# A minibinder against a Dyadobacter lipocalin family protein

Target sequence: MTKLLFALTIPLFLLACKKDSPKPDPTIQTIVGTWKHTAYEKNVNGVKTWAPIDVEPHYMTFRSDGLIVDSNGLPQCCAPKAYYVNGVLFEVQPKETVPVNDQCGLVDCISCDTWNIEQTENELIVTICQPHNLKSKYIRE

Starting binder, 81 residues: GIEDVFRLLRKLAKLLPKEDREEKLKEIDRLEKNYKRAEQEGRIPPQRVNPKAMEKFYRENGKEILLEVVRFALEILKKYQ

Structure prediction before any mutation:
């Protein structure tokens, strides 16, 4: 009796305490996590090359639902509603209420419909706003 | 304009405690150089600091948030590189 009761309560307790995070869409599975800005594309007389950053790096975090957040877990200001990952469109549609980032009132957004993200194993190359814009390179933290 | 952003940032950074002041002023100088380069090269950032909004926010909330405002603006400007 006692062993059977503990066995029944233990499984029920485990089920009640399980918190399953939604599994990421396959399109974004490999970009989830935090990425460090390490290089920027420069344009010298029409020739594009990579240069290392010369300031303290900023970081970009993709949640499992694809929302881009800052170091406080709040939505990044002016983040796109959709982005391409290796040519596949992903639309950001969080199912939970998204917290407000009050600091975004301090910025003016450049109108950007989508970003383009090219991801290799531990590297992101991000193009924002326009396909011709200069790119940013991130490495996985 | 962007000159107003850097002017305001220097004004606010000079109000920081001594231990933060010099570091933030040097960072502002570097970011201004990077901004001028990026602008000449045609880089488009996702966002720009609004200096009027930043000044209003500081006036309404006082000195308690000064370092936070400066740090936030610097994070935005780093993305222009």

The site on this lipocalin family protein is broad. The binder's second helix lies against target Tyr40 to Asn43 and Asp54 to Glu56. A loop and short strand follow, reaching target Asn133 to Ser136 and pairing backbones along target Leu106 to Ile110. The third and fourth helices cover target Leu106 and Val107, and the binder's tail end sits by target His58.

Each round makes substitutions in the parent, meaning the best design so far. All structures here are computed, and the effect of each change is inferred from those predictions rather than measured.

## The central loop

Round 1 tries p.Pro46Gly, and predicted binding improves. Binder Pro46 makes a backbone hydrogen bond with target Ile110 and rests against target Ile128. Glycine keeps the bond and gives up the ring contact, while binder Gln47 loses its packing against target Cys77. Lost contacts hardly explain a gain, but glycine's freedom may let the loop settle more comfortably. Gly46 is carried forward.

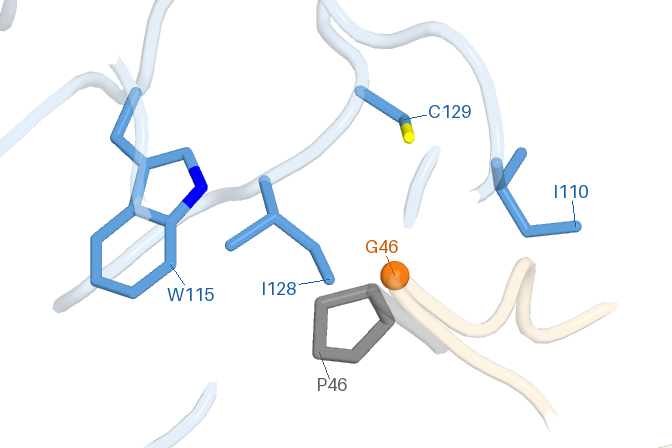
The p.Pro46Gly site near target Ile110 and Ile128, with the old side chain gray, the new one orange and target residues blue. In every panel, a dashed line is a polar contact in that particular model; the discussion ignores those that don't recur across predictions.

Carrying p.Leu31Ile/p.Ile44Phe, the round 2 complex is predicted to be far less stable than the parent's. Binder Leu31, in the second helix, touches target Val55. Binder Ile44, in the loop, lies against target Cys129 and Asn133 and bonds to the latter through its backbone. The variant cannot be placed reliably, so either the altered branching at 31 or the bulky ring at 44 could be responsible.

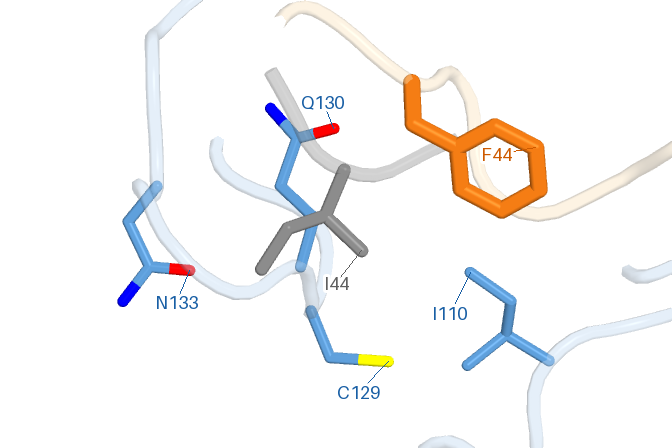
Binder p.Ile44Phe with target Cys129, Gln130 and Asn133.

As a result of p.Ile44Glu in round 3, computed affinity drops sharply. Again there is no trustworthy binding arrangement to inspect. The substitution is alone, so it is responsible in this parent, perhaps because a charged group is a poor replacement for isoleucine's hydrocarbon contact with these particular surroundings. Ile44 stays.

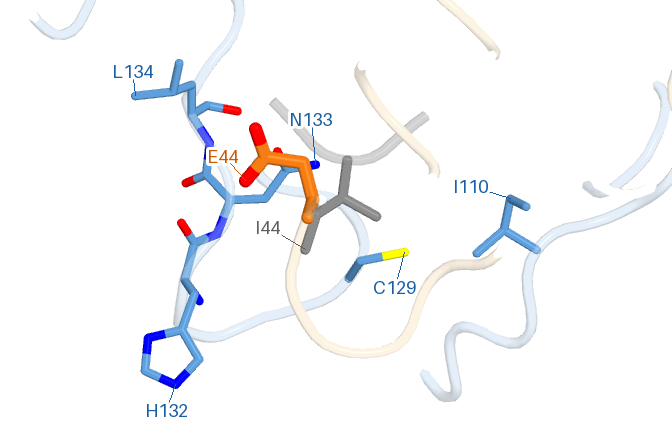
Binder p.Ile44Glu laid onto the earlier pose, near target Cys129, Asn133 and Leu134.

## The last helix, by target His58

Owing to p.Lys63Pro/p.Lys79Arg, the modelled complex strengthens in round 4. Binder position 63 is in a loop and makes no lasting target contact with either residue. At 79, lysine lies against target His58, and arginine lies against both His58 and target Gln76, although binder Lys78 loses its own His58 contact. The broad guanidinium group may cover this surface better, or proline may stiffen the loop. Both enter the parent, with the credit undivided.

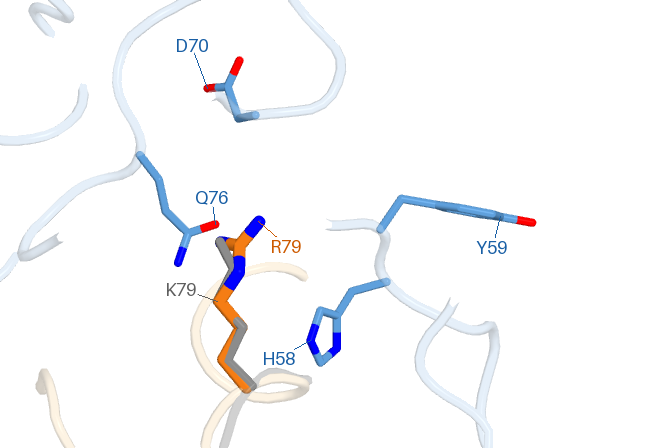
Binder p.Lys79Arg with target His58, Tyr59 and Gln76.

Round 5 evaluates p.Glu19Lys/p.Glu75Ser/p.Arg79Gln, and the result is a looser predicted binder than the parent. Binder position 19 stays off the target, and 75 only grazes target His58 before and after. Gln79 retains arginine's packing and adds a hydrogen bond to target Gln76. Farther away, binder Arg43 loses its bonds to the backbone of target Glu41, Leu134 and Lys135. Binder Glu27 gains contacts, but binder Glu23 approaches the like-charged target Glu56. The interface seems to shift, with no single cause identifiable.

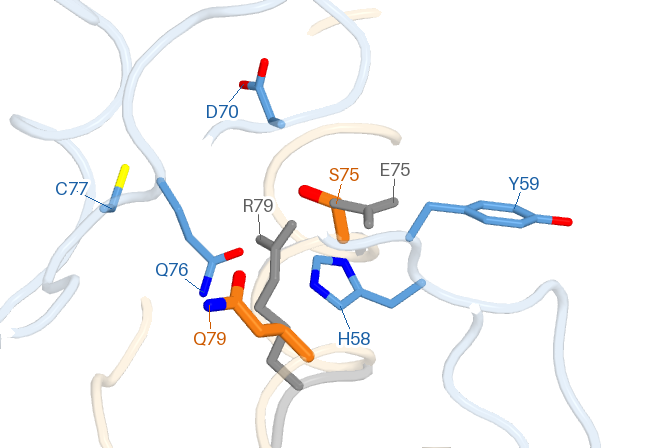
Binder p.Glu75Ser/p.Arg79Gln with target His58, Tyr59 and Gln76.

## The loop and its flanking helices

With p.Leu12Ile/p.Arg43Tyr/p.Arg79Lys in round 6, predicted binding suffers badly. Binder Leu12 has no steady contact with the target, and Lys79 has already been accommodated in earlier designs. That casts suspicion on binder position 43, where tyrosine cannot reproduce arginine's spread of hydrogen bonds to the target backbone. It remains a suspicion, since the variant has no dependable placement.

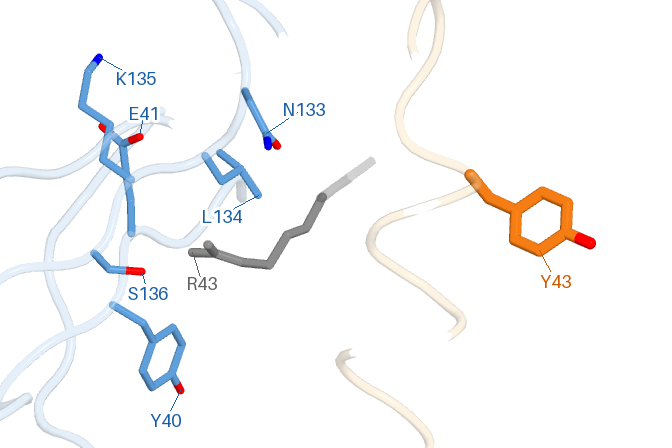
Binder p.Arg43Tyr laid onto the earlier pose, near target Glu41, Leu134 and Lys135.

In round 7, the complex carrying p.Ile44Glu/p.Phe57Arg appears far less stable than the parent's in the prediction. Binder Ile44 touches target Cys129, Gln130 and Asn133, whereas Glu44 holds on to none of them. Binder Asn34 also loses its bond to target Asp54, and binder Glu41 lets go of target Asn43. In the third helix, Arg57 keeps phenylalanine's contact with target Leu106 and adds bonds to target Gln103 and the Asp102 backbone. Given round 3, Glu44 is the likelier problem.

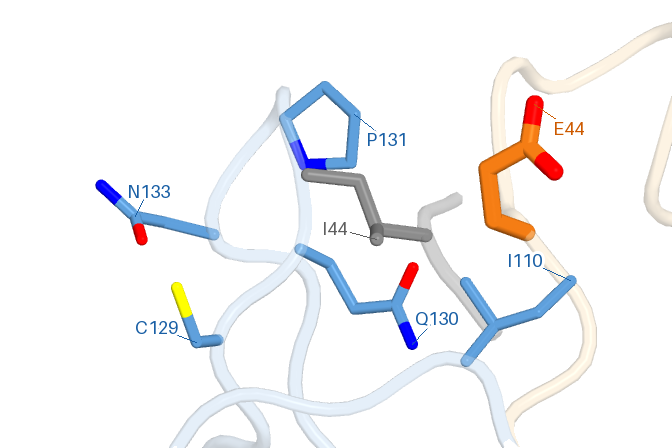
Binder p.Ile44Glu with target Cys129, Gln130 and Asn133.

Round 8 brings p.Glu41Met/p.Asn50Leu/p.Glu68Gly, and expected affinity falls steeply. All three original side chains are polar and at the interface: binder Glu41 bonds to the backbone of target Asn43, Asn50 to target Asp108, and Glu68 to target Gln103. The replacements cannot make those side-chain hydrogen bonds, and glycine may also loosen the fourth helix. No convincing complex emerges, so the effects cannot be separated.

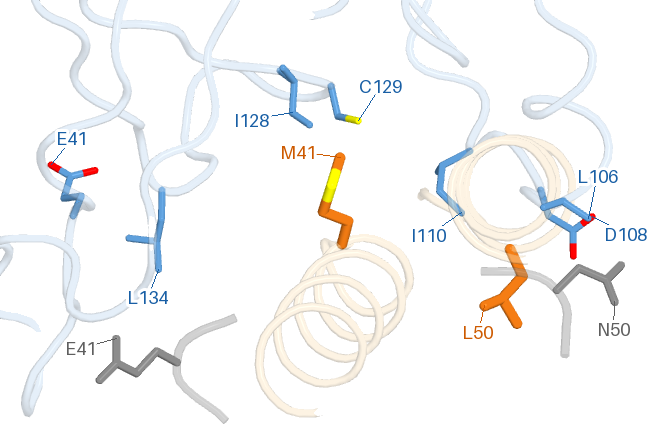
Binder p.Glu41Met/p.Asn50Leu laid onto the earlier pose, near target Leu106, Asp108 and Leu134.

Owing to p.Met54Arg, the computed complex weakens greatly in round 9. Binder Met54, in the third helix, only brushes target Leu106. Arginine makes no steady contact, and the binder docks differently. Methionine may be supporting the binder's own packing, or a charge may be unwelcome at this hydrophobic edge. A residue with little target contact can still matter.

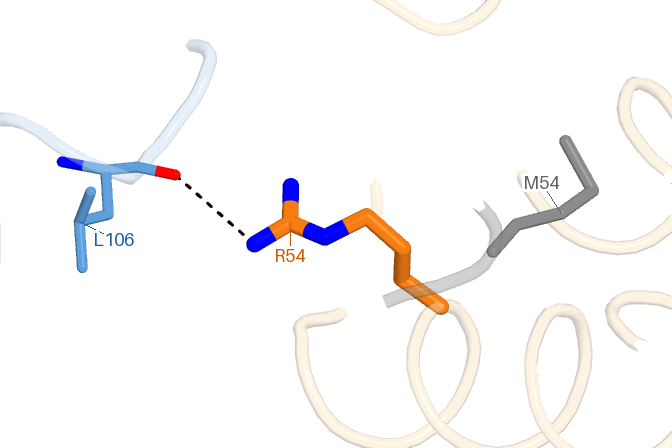
Binder p.Met54Arg near target Leu106, with the old binder laid onto the new pose.

Round 10 tests p.Asn34Arg/p.Arg43Gln/p.Gln81Glu and gives a much looser predicted binder, whose position on the target is uncertain. In the parent, binder Asn34 and the terminal Gln81 both hydrogen-bond to target Asp54. Glu81 would put a negative charge beside that acid, Arg34 is much longer than asparagine, and Gln43 lacks arginine's reach and charge. Any of these could contribute.

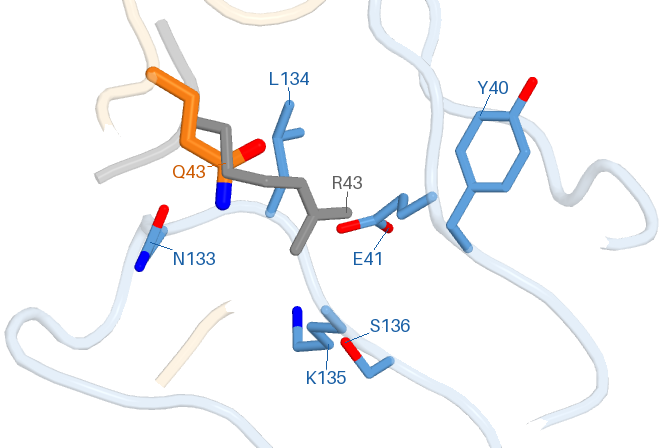
Binder p.Arg43Gln laid onto the earlier pose, near target Glu41, Leu134 and Lys135.

## The tail, the strand and the Leu106–Val107 patch

With p.Arg79Gln alone in round 11, predicted binding is essentially unaffected. Binder Gln79 still lies against target His58 but no longer touches target Gln76, and binder Gln81 loses contact with target Tyr40 and Asp54. A positive charge at 79 therefore seems dispensable, and round 5's decline probably involves the other substitutions. The parent keeps Arg79.

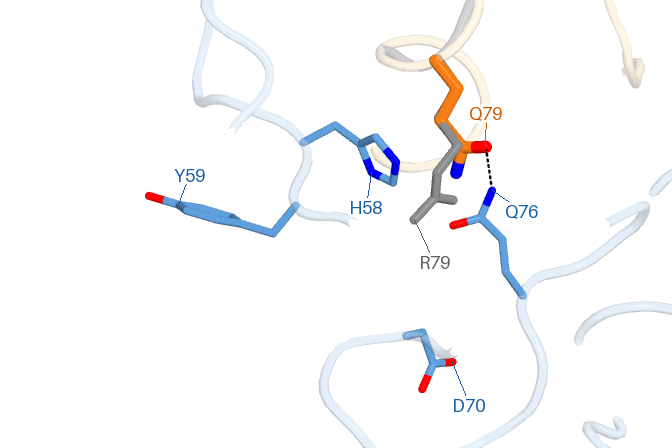
Binder p.Arg79Gln with target His58 and Gln76.

Carrying p.Arg43Lys/p.Gln47Met/p.Phe57Arg, the round 12 complex is modelled as more stable than the parent's. Binder Lys43 gives up arginine's bonds to the target backbone but stays against target Leu134 and bonds to target Ser136. On the strand, Met47 trades glutamine's bond to the target Cys77 backbone for packing against target Cys77, Cys78 and Val107, a nonpolar patch that should suit a flexible thioether. Arg57 keeps the target Leu106 contact and adds a bond to the target Asp102 backbone. Binder Arg79 also picks up the target Tyr59 backbone. All three substitutions are kept, though none is isolated.

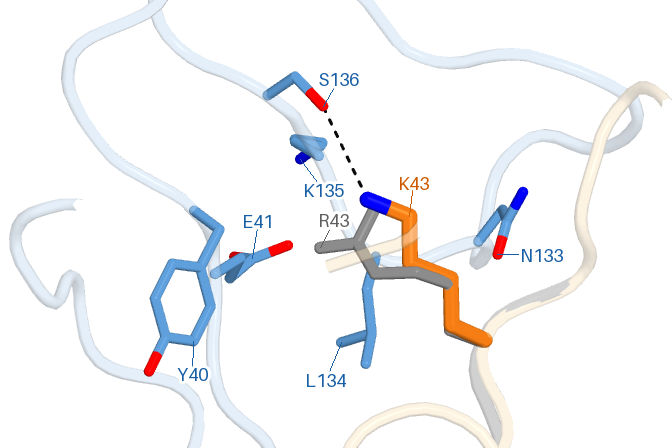
Binder p.Arg43Lys with target Leu134, Lys135 and Ser136.

As a result of p.Ile44Glu/p.Ala73Gly/p.Ile76Val in round 13, predicted affinity increases. Binder Glu44 loses isoleucine's contact with target Cys129, but this time it stays against target Gln130 and Asn133 and preserves the backbone bond. In the fourth helix, binder position 73 remains off the target and the smaller Val76 still meets target Val107. The contrast with rounds 3 and 7 suggests that Glu44 depends on context, perhaps the new loop and strand neighbors or the trimmed helix. The contacts do not say which. This design becomes the parent.

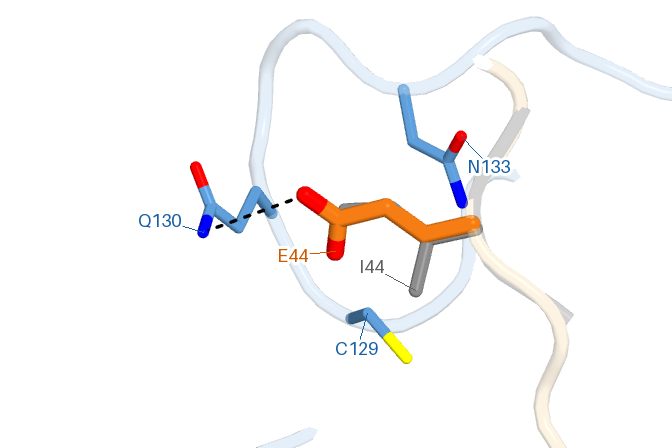
Binder p.Ile44Glu with target Cys129, Gln130 and Asn133.

## The turn against target Ile110

Owing to p.Lys11Glu/p.Pro45Ala/p.Arg79Gln, the predicted complex weakens markedly in round 14. Binder position 11 is away from the interface. Binder Pro45 sits against target Ile110, while alanine only skims it, and the neighboring Lys43 and Glu44 lose their bond to target Ser136 and packing against target Asn133, respectively. Gln79 keeps target His58 but drops the bonds to target Tyr59 and Gln76. Since Gln79 is neutral in round 11, losing the rigid proline is the more plausible cause.

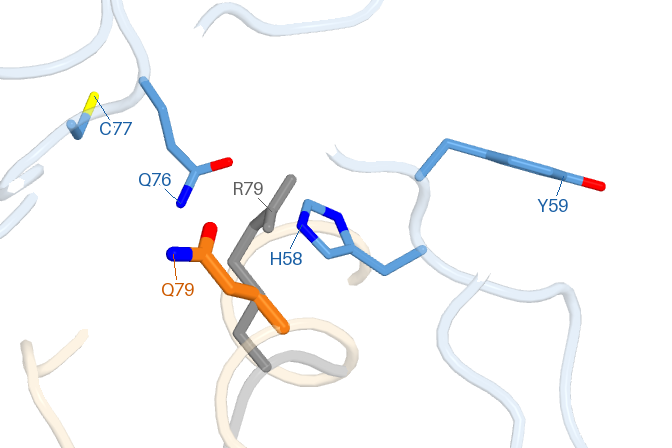
Binder p.Arg79Gln with target His58, Tyr59 and Gln76.

Round 15 evaluates p.Gly46Ala/p.Ala53Val, and the binder is expected to be far looser than the parent. Binder Ala46 keeps the backbone bond with target Ile110, and Val53 still touches target Leu106. Around them, however, binder Glu44 loses packing against target Asn133, Asn50 loses packing against target Asp108, and Arg57 loses its bond to target Asp102. New contacts from the second helix apparently do not compensate. Added bulk at either position may nudge the binder out of place.

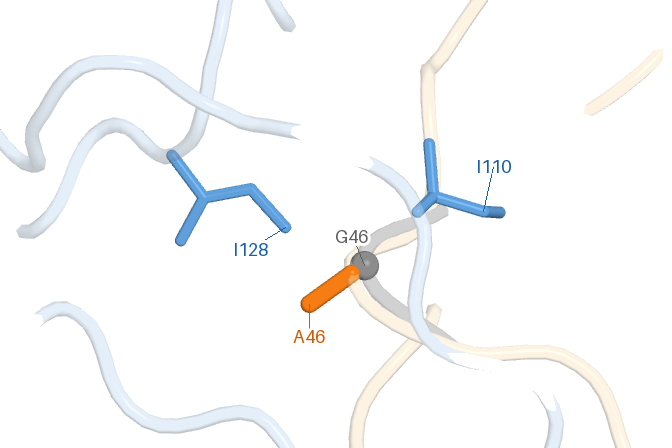
Binder p.Gly46Ala with target Ile110 and Ile128.

## The binder's two ends

With p.Glu3Asp/p.Val5Thr/p.Arg79Gln in round 16, computed binding holds about level. Binder positions 3 and 5, in the first helix, stay clear of the target. Gln79 loses the target Tyr59 bond but still touches target His58 and bonds to target Gln76. Binder Glu75 gains a bond to His58 as binder Lys78 loses contact with it. This corner again seems adaptable, and the parent stands.

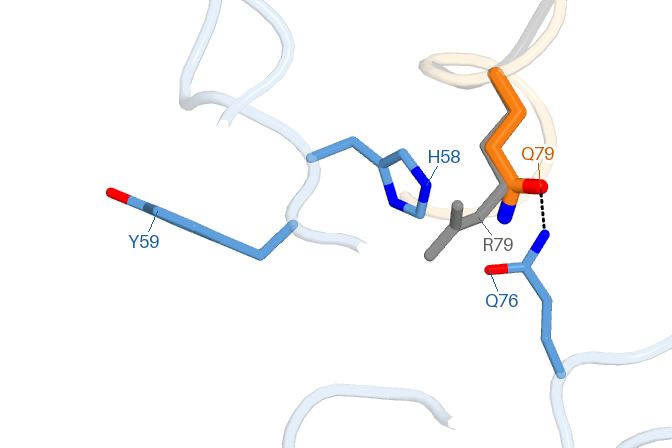
Binder p.Arg79Gln with target His58, Tyr59 and Gln76.

## The second helix and the loop beyond it

Carrying p.Asn34Glu/p.Glu41Gln/p.Lys43Tyr, the round 17 complex is predicted to be much less stable than the parent's. Binder Asn34's hydrogen bond to target Asp54 is replaced by a close approach of two acids, which should repel. Binder Gln41 stays by target Lys42 and bonds to target Asn43 backbone to backbone, but lacks a charge to complement the lysine. Binder Tyr43 leaves target Leu134 and Ser136 for target Tyr40. Each change offers a reasonable explanation, and they may add up.

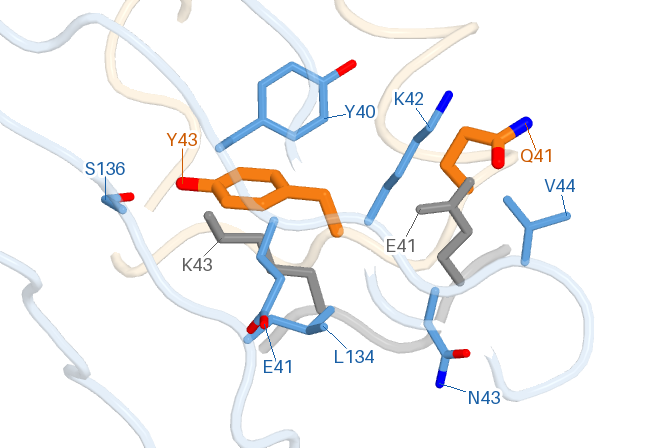
Binder p.Glu41Gln/p.Lys43Tyr with target Tyr40, Lys42, Asn43 and Leu134.

As a result of p.Glu19Lys/p.Pro45Ala in round 18, modelled affinity decreases sharply. Binder position 19 again has no steady target contact. Ala45 loses proline's hold on target Ile110 and only glances off target Ile128, while binder Glu41 and Lys78 lose packing against target Asn43 and His58, respectively. Together with round 14, this points to Pro45, although Lys19 also appears in the weaker round 5 design and cannot be cleared.

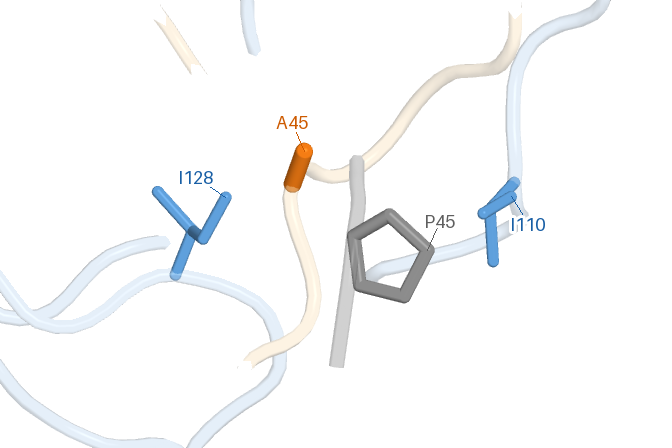
Binder p.Pro45Ala with target Ile110 and Ile128.

## What this target wants from a binder

The best design is the one from round 13, predicted to bind far better than the start, with a confidently modelled interface. It carries p.Arg43Lys/p.Ile44Glu/p.Pro46Gly/p.Gln47Met/p.Phe57Arg/p.Lys63Pro/p.Ala73Gly/p.Ile76Val/p.Lys79Arg.

Final sequence: GIEDVFRLLRKLAKLLPKEDREEKLKEIDRLEKNYKRAEQEGKEPGMRVNPKAMEKRYRENGPEILLEVVRFGLEVLKRYQ

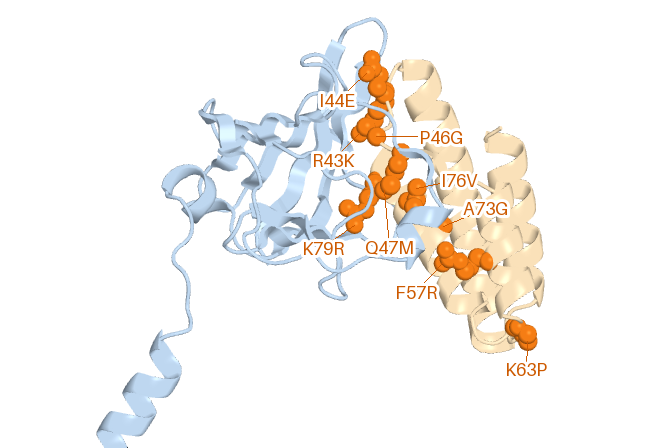
The whole final complex, with the target pale blue, the binder pale orange and side chains that differ from the start as orange spheres.

The predictions favor a precisely fitted loop and strand, with binder positions 46, 48 and 50 pairing backbones with target Ile110, Asp108 and Leu106. Glycine at 46 is the only gain shown in isolation, and proline at 45 looks worth keeping. Binder position 43 does best with a long, positive side chain beside target Leu134. Position 44 accepts isoleucine, while glutamate works only in the later background.

Around target Cys77, Cys78, Leu106 and Val107, the favored design offers nonpolar surface from binder Met47, Ala53, Phe72 and Val76, with Arg57 combining packing and a hydrogen bond. Polar binder residues hold the edges: Asn34 at target Asp54, Glu41 at target Lys42 and Asn43, Asn50 at target Asp108, and Glu68 at target Gln103. Binder position 79 takes arginine or glutamine about equally well.

The clearest thing to avoid is arginine at binder position 54. On evidence from combined substitutions only, the predictions also disfavor acids next to target Asp54, tyrosine at binder 43, alanine at 45, extra bulk at 46 or 53, and stripping the polar groups from those edge residues.